A minibinder for a Mucilaginibacter gamma-glutamylcyclotransferase family protein

The binder covers a surface of helices, loops and a little strand, where tyrosines and aliphatic side chains lie among many acidic ones. This surface belongs to the target, a gamma-glutamylcyclotransferase family protein from an unclassified Mucilaginibacter.

Target sequence: MAYLFVYGTLLNDIGHQIVGSIAAKMQLGDHGQTSGALYDLGEYPALVETGNNADTVKGEVYIVTDAQMVFDILDEYEGVNDSPALYSRELKPVTLSGGQVVDCWVYVYQQPIEEHHLKIQGGDYITHRNSNINGI

Starting binder, 93 residues: MPRVFSSDELRSRFRDSRHVRRFFRRMLVVARVLGLDDAEFARFFREQAESEARRPGVDASFRRALAALASQDDEELEDVVDAMRRELDEAQQ

Structure prediction before any mutation:
């Protein structure tokens, strides 16, 4: 049994039943936060390691019941196997809503952040996206 | 006649945009899970590009690239898809 920390729209892009099949192997367990800086790359977020704990990223922790199958699909989906890699899957401590700390797999952005990429204050991508969508 | 992008222009947009490359890679993964053949993939990709381009808050440059890809006729789209797949395979070597 493995844990996956999701801070972006990973499951929002599953408009198809087959991608939903990997979601059937993922059960929402809690909300949490981990260290990192969060950027908006113009449709998807990037969690970047900063070498310190000044910034946090908020997200959800999923329980993954078939880790090999799920991560084989998600690693390709997230470009882990690209050269150069788009994301890497890294084990990071995540603080849960009750204050417990668990190690979760996290997709960490591996490409440079550019000057036009917006840092998301507070590290909450979902609220950020909702504000942009609703701020017509 | 509406403006039609050449396949070279589309390939350049693909090479120069991590966002378009990411989107295309994600669609290849989904299509593999669904068991789509190449012709089915091209139609599937068009549908997904059209849907993504209509999503609120989509970056204007990304939206334009998706719209350009979706506007190709079926045969042209299949050629572009084949070229994009080849470029991804070469990038992974």
């Amino acid at each position: 049994m493995a844990y996956l920390f999701v801070y972006g729209t990973l499951l929002n892009d599953i408009g198809h039943q087959i991608v939903g099949s990997i979601a059937a192997k993922m059960q929402l367990g809690d909300h949490g936060q981990t260290s990192g800086a969060l950027y908006d790359l113009g449709e998807y977020p990037a969690l970047v390691e900063t070498g310190n704990n000044a910034d946090t990223v908020k997200g959800e922790v999923y329980i993954v019941t078939d880790a090999q199958m799920v991560f084989d699909i998600l690693d390709e989906y997230e470009g882990v196997n690209d050269s150069p890699a788009l994301y890497s899957r890294e084990l990071k401590p995540v603080t849960l809503s009750g204050g417990q700390v668990v190690d979760c797999w996290v997709y960490v952005y591996q490409q440079p952040i550019e000057e036009h990429h917006l840092k998301i204050q507070g590290g909450d991508y979902i609220t950020h996206r909702n504000s942009n969508i609703n701020g017509i | 006649m509406p403006r039609v992008f050449s396949s070279d222009e589309l390939r350049s947009r693909f090479r120069d945009s991590r966002h378009v490359r990411r989107f295309f890679r994600r669609m290849l993964v989904v299509a593999r899970v669904l068991g789509l053949d190449d012709a089915e993939f091209a139609r599937f990709f068009r549908e997904q590009a059209e849907s993504e381009a209509r999503r609120p808050g989509v970056d204007a440059s990304f939206r334009r690239a998706l719209a350009a890809l979706a506007s190709q006729d079926d045969e042209e789209l299949e050629d572009v898809v084949d070229a994009m797949r080849r470029e991804l395979d070469e990038a992974q070597q």

All structures and outcomes here are computed, and none has been checked by experiment. Each mutant is made from the parent sequence, the best design so far, and compared with it. Swaps are always in the binder.

1. What do M27→V and V30→A in helix 2 do? Prediction: The mutant ranks about the same, so the parent stays. V27 grazes target I14, and position 30 trades a faint contact with target Y77 for one with I18. Such light contacts may count for little.

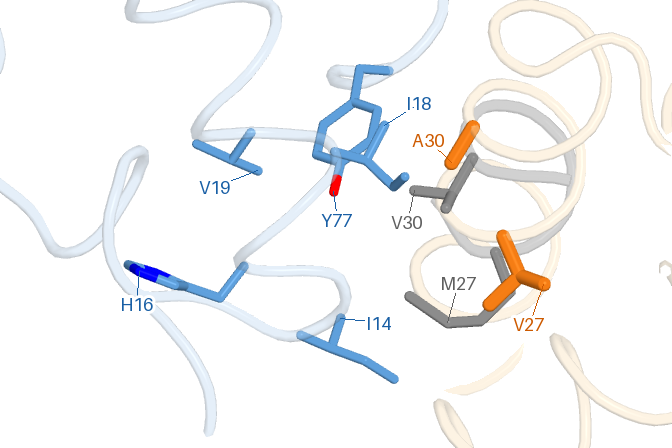
M27→V and V30→A near target I14, I18 and Y77, with old side chains gray, new ones orange and target residues blue. In every panel, a dashed line is a polar contact in that particular model; only those that persist from model to model count as bonds in the text.

2. Does S71→G in helix 4 matter? Prediction: Computed affinity is essentially unchanged, and the swap is dropped. Neither serine nor glycine keeps in contact with the target.

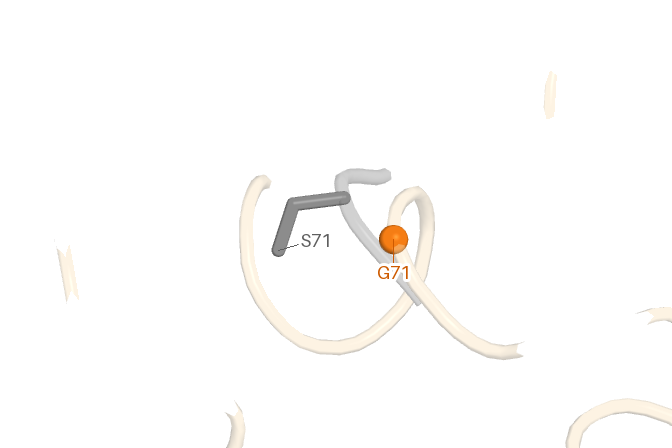
S71→G, with no target residue close enough to draw.

3. How do L34→A in helix 2 and L36→M in the following loop fare? Prediction: The mutant ranks better and becomes the parent sequence. Neither leucine had a lasting contact. A34 now rests against target Q17, while M36 stays off the interface. The smaller side chain may let the helix settle closer, though neither swap is tested alone.

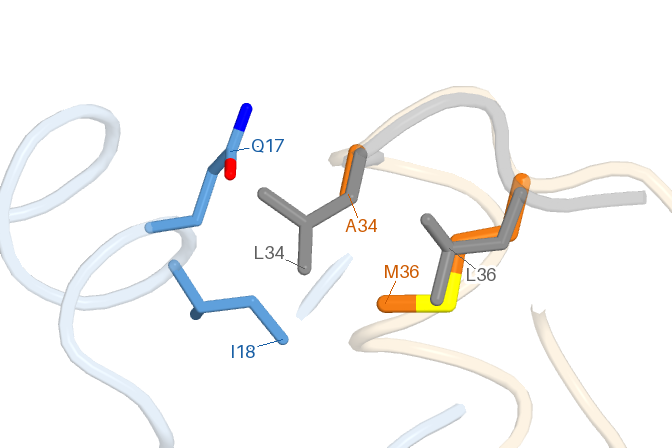
L34→A and L36→M with target Q17 and I18.

4. What follows from R22→N and M27→V in helix 2? Prediction: The mutant is expected to be a stronger binder, and both swaps carry forward. N22 lies against target Y44 and L86 as the arginine did, and V27 adds a hydrophobic contact with target I14. Binder R26 also gains a salt bridge to target E78. Either swap, or both, could be responsible.

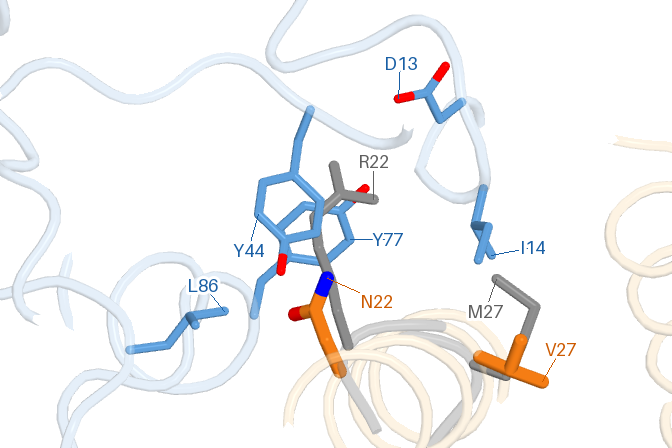
R22→N and M27→V with target I14, Y44 and L86.

5. What about F23→L in helix 2 with R55→P in a loop? Prediction: The mutant ranks far worse and is discarded. In the parent, F23 touches target I14 and R55 touches target E43. The mutant cannot be placed reliably on the target, so no new contacts are available to explain the drop.

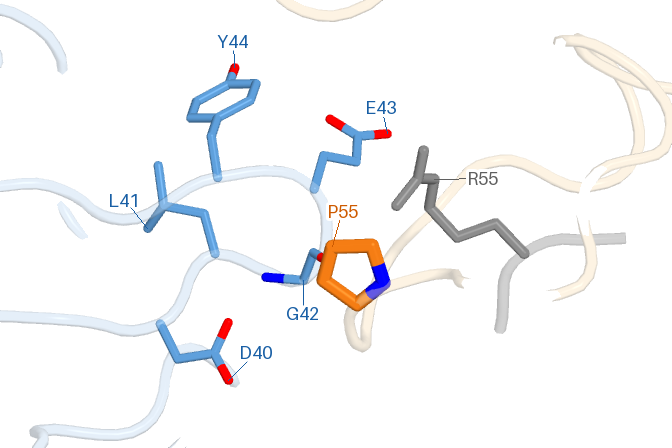
R55→P laid onto the parent's pose, near target G42, E43 and Y44.

6. How does helix 2 respond to V30→I and A34→W? Prediction: The pair is computed to be highly unfavorable, and the parent stands. V30 sat against target I18, while A34 has no persistent contact in this parent. No dependable binding mode emerges. Both swaps add bulk, so crowding is a plausible cause.

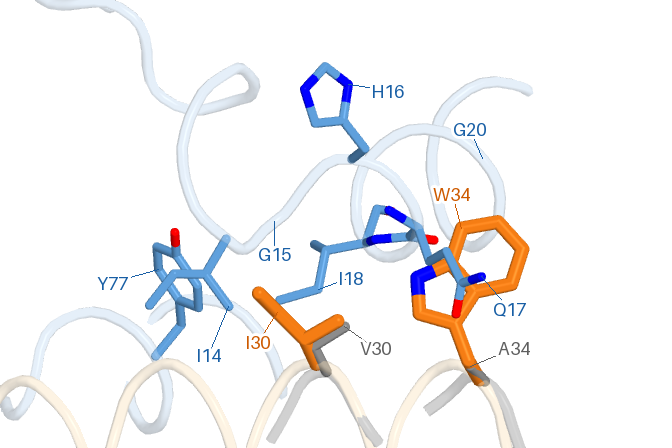
V30→I and A34→W laid onto the parent's pose, near target I14, Q17 and I18.

7. What is the effect of R25→N and R32→Y in helix 2? Prediction: The mutant underperforms badly in silico and is dropped. R25 and R32 formed salt bridges with target D82 and E76, respectively. The mutant's placement is uncertain, but removing two positive charges probably suits this acidic surface poorly.

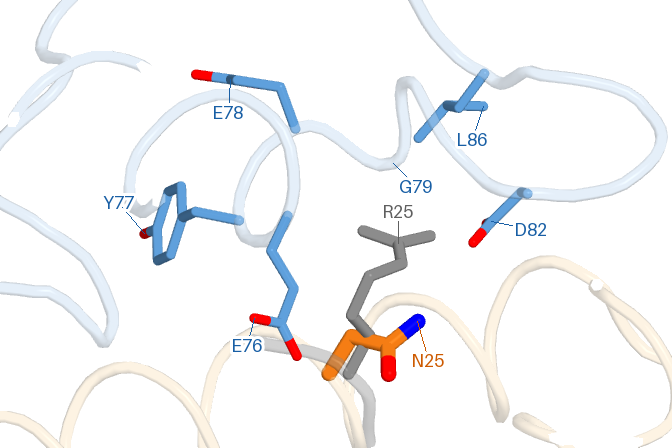
R25→N laid onto the parent's pose, near target E76, G79 and D82.

8. What comes of E52→I in helix 3 and A91→L in helix 5? Prediction: Predicted affinity increases, making this the parent sequence. I52 nestles against target E43, which the like-charged glutamate only brushed. Where alanine skimmed the target, L91 leans on target D82 and shares a backbone hydrogen bond with S83. Less repulsion and closer packing may both contribute.

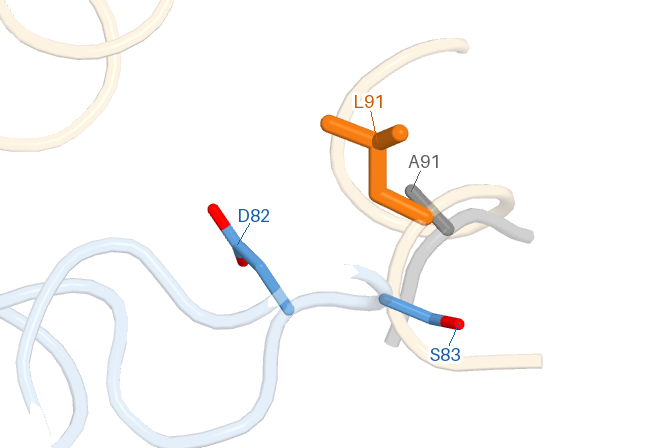
A91→L with target D82 and S83.

9. Does V29→T in helix 2 make a difference? Prediction: The swap is computed to be favorable and is kept. Threonine, shaped much like valine, preserves the packing against target E76 and Y77. Its hydroxyl may be the advantage, since later models show it hydrogen bonding there. Binder R21 also gains a salt bridge to target D82, a hydrogen bond to the P84 backbone and contact with L86.

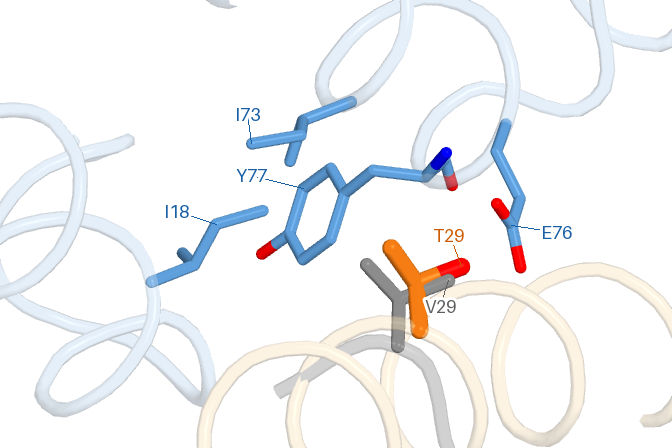
V29→T with target I73, E76 and Y77.

10. What does R18→P do, early in helix 2? Prediction: The mutant outperforms the parent in silico and replaces it. Proline keeps the contact with target Q111 but gives up contact with P112 and a salt bridge to E114. Elsewhere, binder H19 and D59 gain hydrogen bonds to target Y44 and H116, respectively. Proline often fits a helix's first turn and may steady this one.

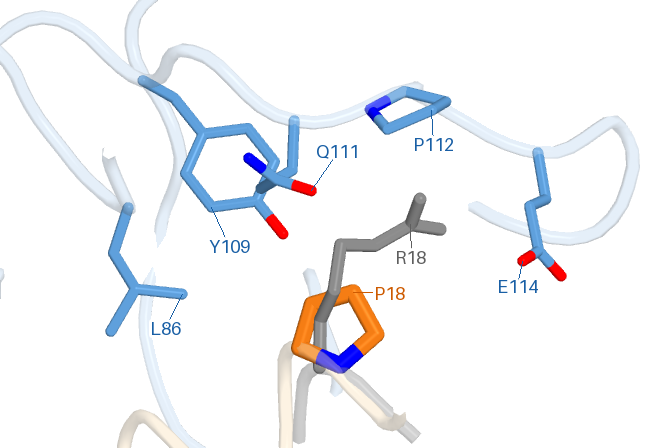
R18→P with target Q111, P112 and E114.

11. How do V30→T in helix 2 and L91→H in helix 5 fare? Prediction: The mutant ranks far worse and is set aside. T30 retains contact with target Q17 and I18 and adds I14. H91 keeps the backbone bond to target S83 but loses the packing against D82. A hydroxyl among isoleucines could be costly, as could the lost leucine contact.

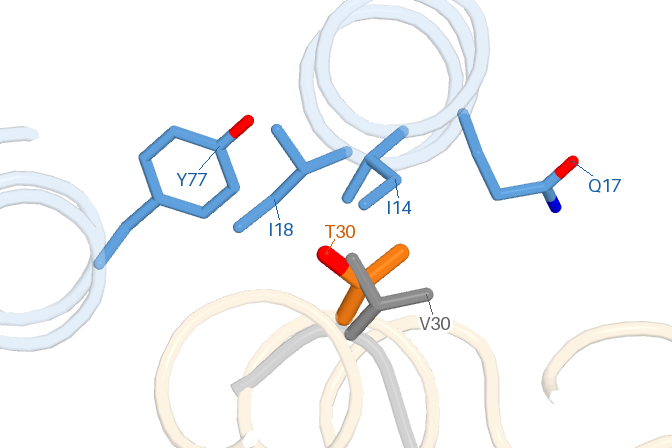
V30→T with target I14, Q17 and I18.

12. What happens with R26→Q and V30→A in helix 2? Prediction: Predicted affinity decreases sharply, so the parent stays. A30 still touches target Q17 and I18. Q26 meets target I14 and Y77 but lacks arginine's contact with Y44 and salt bridge to E78. The missing charge is a likely cause, though not an isolated one.

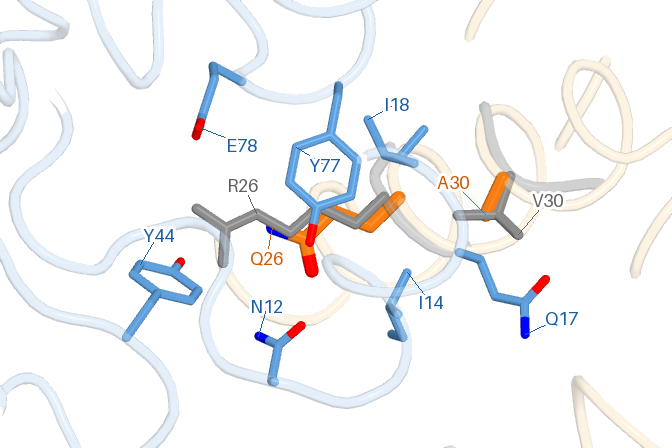
R26→Q and V30→A with target I18, Y44, Y77 and E78.

13. And if R26→Q comes with S51→R in helix 3? Prediction: This is expected to be a much weaker binder and is not kept. R51 forms salt bridges with target D13 and E43, where serine only grazed D13. Q26 hydrogen bonds to target Y77 but again loses Y44 and E78. New salt bridges elsewhere apparently do not compensate.

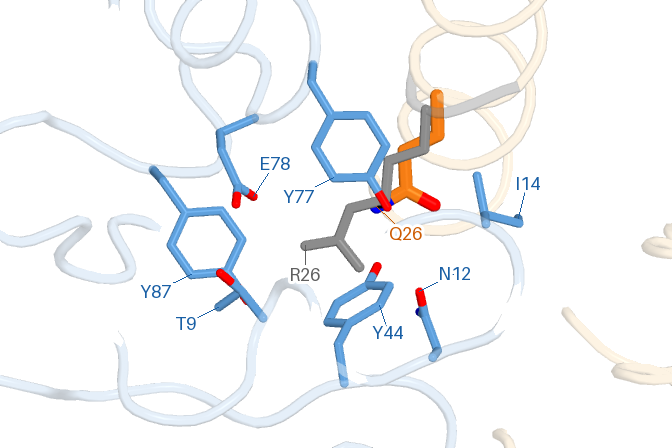
R26→Q with target Y44, Y77 and E78.

14. What if R26→Q is paired with R32→K in helix 2? Prediction: The pair is computed to be strongly unfavorable, leaving the parent in place. K32 preserves the salt bridge to target E76, while Q26 loses the one to E78. All three R26→Q mutants also lose binder R21's bonds to target D82 and P84, which suggests that this shared swap unsettles its neighbors.

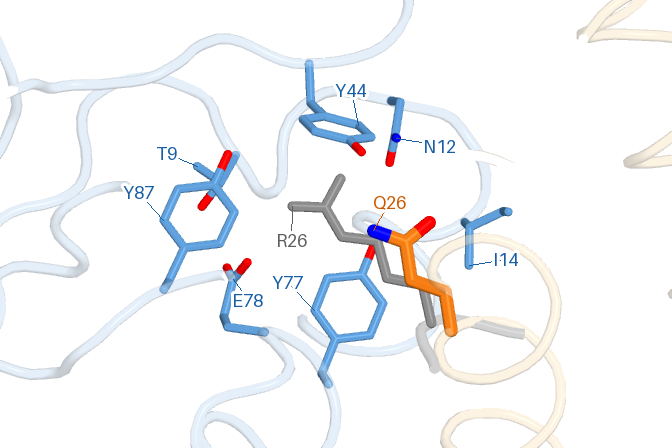
R26→Q with target I14, Y77 and E78.

15. Where do R21→Q and V30→A in helix 2 lead? Prediction: The mutant underperforms by a wide margin in silico and is dropped. Q21 holds none of arginine's contacts with target D82, P84 and L86, whereas A30 still meets Q17 and I18. V30→A was tolerated in mutant 1, in a different background, so the arginine's loss seems the likelier cause.

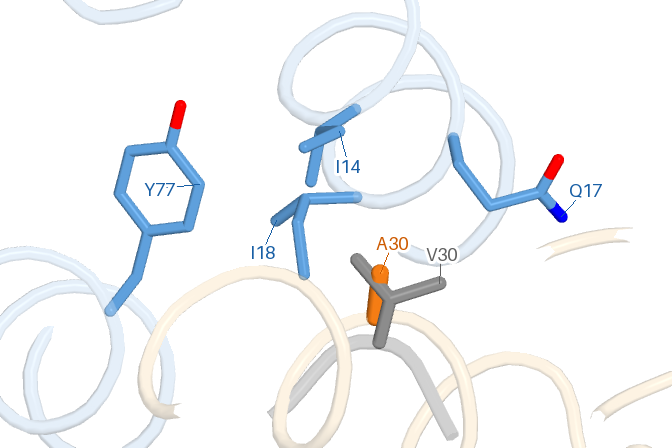
V30→A with target I14, Q17 and I18.

16. What results from N22→R and T29→V, which restore two starting residues in helix 2? Prediction: The mutant ranks worse, and the parent stands. R22 gains a salt bridge to target E43 but loses the hydrogen bond to Y44. V29 still packs against target E76 and Y77, without threonine's hydrogen bonds. Those bonds may be worth more here than an added charge.

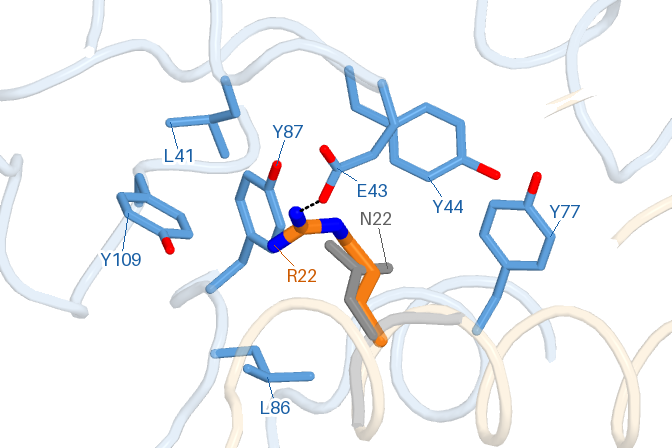
N22→R with target E43, Y44, L86 and Y87.

The best design overall is mutant 10, which ranks far better than the start and has a confidently predicted interface. It carries R18→P, R22→N, M27→V, V29→T, L34→A, L36→M, E52→I and A91→L.

Final sequence: MPRVFSSDELRSRFRDSPHVRNFFRRVLTVARVAGMDDAEFARFFREQAESIARRPGVDASFRRALAALASQDDEELEDVVDAMRRELDELQQ

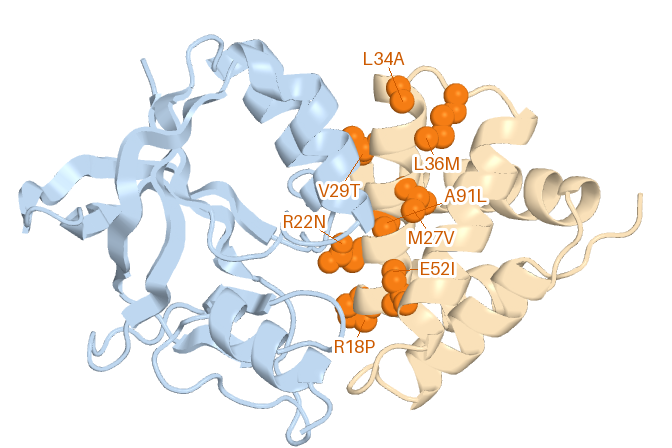
The final complex, with the target pale blue, the binder pale orange and side chains that differ from the start as orange spheres.

The predictions favor a binder whose helix 2 meets the target's acids with positive charges: R21 and R25 at target D82, R26 at E78, and R32 at E76. Between these, they favor small hydrogen-bonding side chains, with N22 at target Y44 and T29 at target E76 and the Y77 backbone. Nonpolar binder residues F23, V27, V30 and V33 cover target I14, I18 and I73. Farther out, binder P18, I52 and L91 rest against target Q111, E43 and D82, respectively. Of the retained swaps, only those giving P18 and T29 are shown to help on their own.

The predictions argue against neutralizing those four arginines, enlarging positions 30 and 34 together, making 30 and 91 polar together, or combining F23→L with R55→P. Each of these cautions rests on paired swaps, with the most consistent evidence favoring arginine at binder position 26.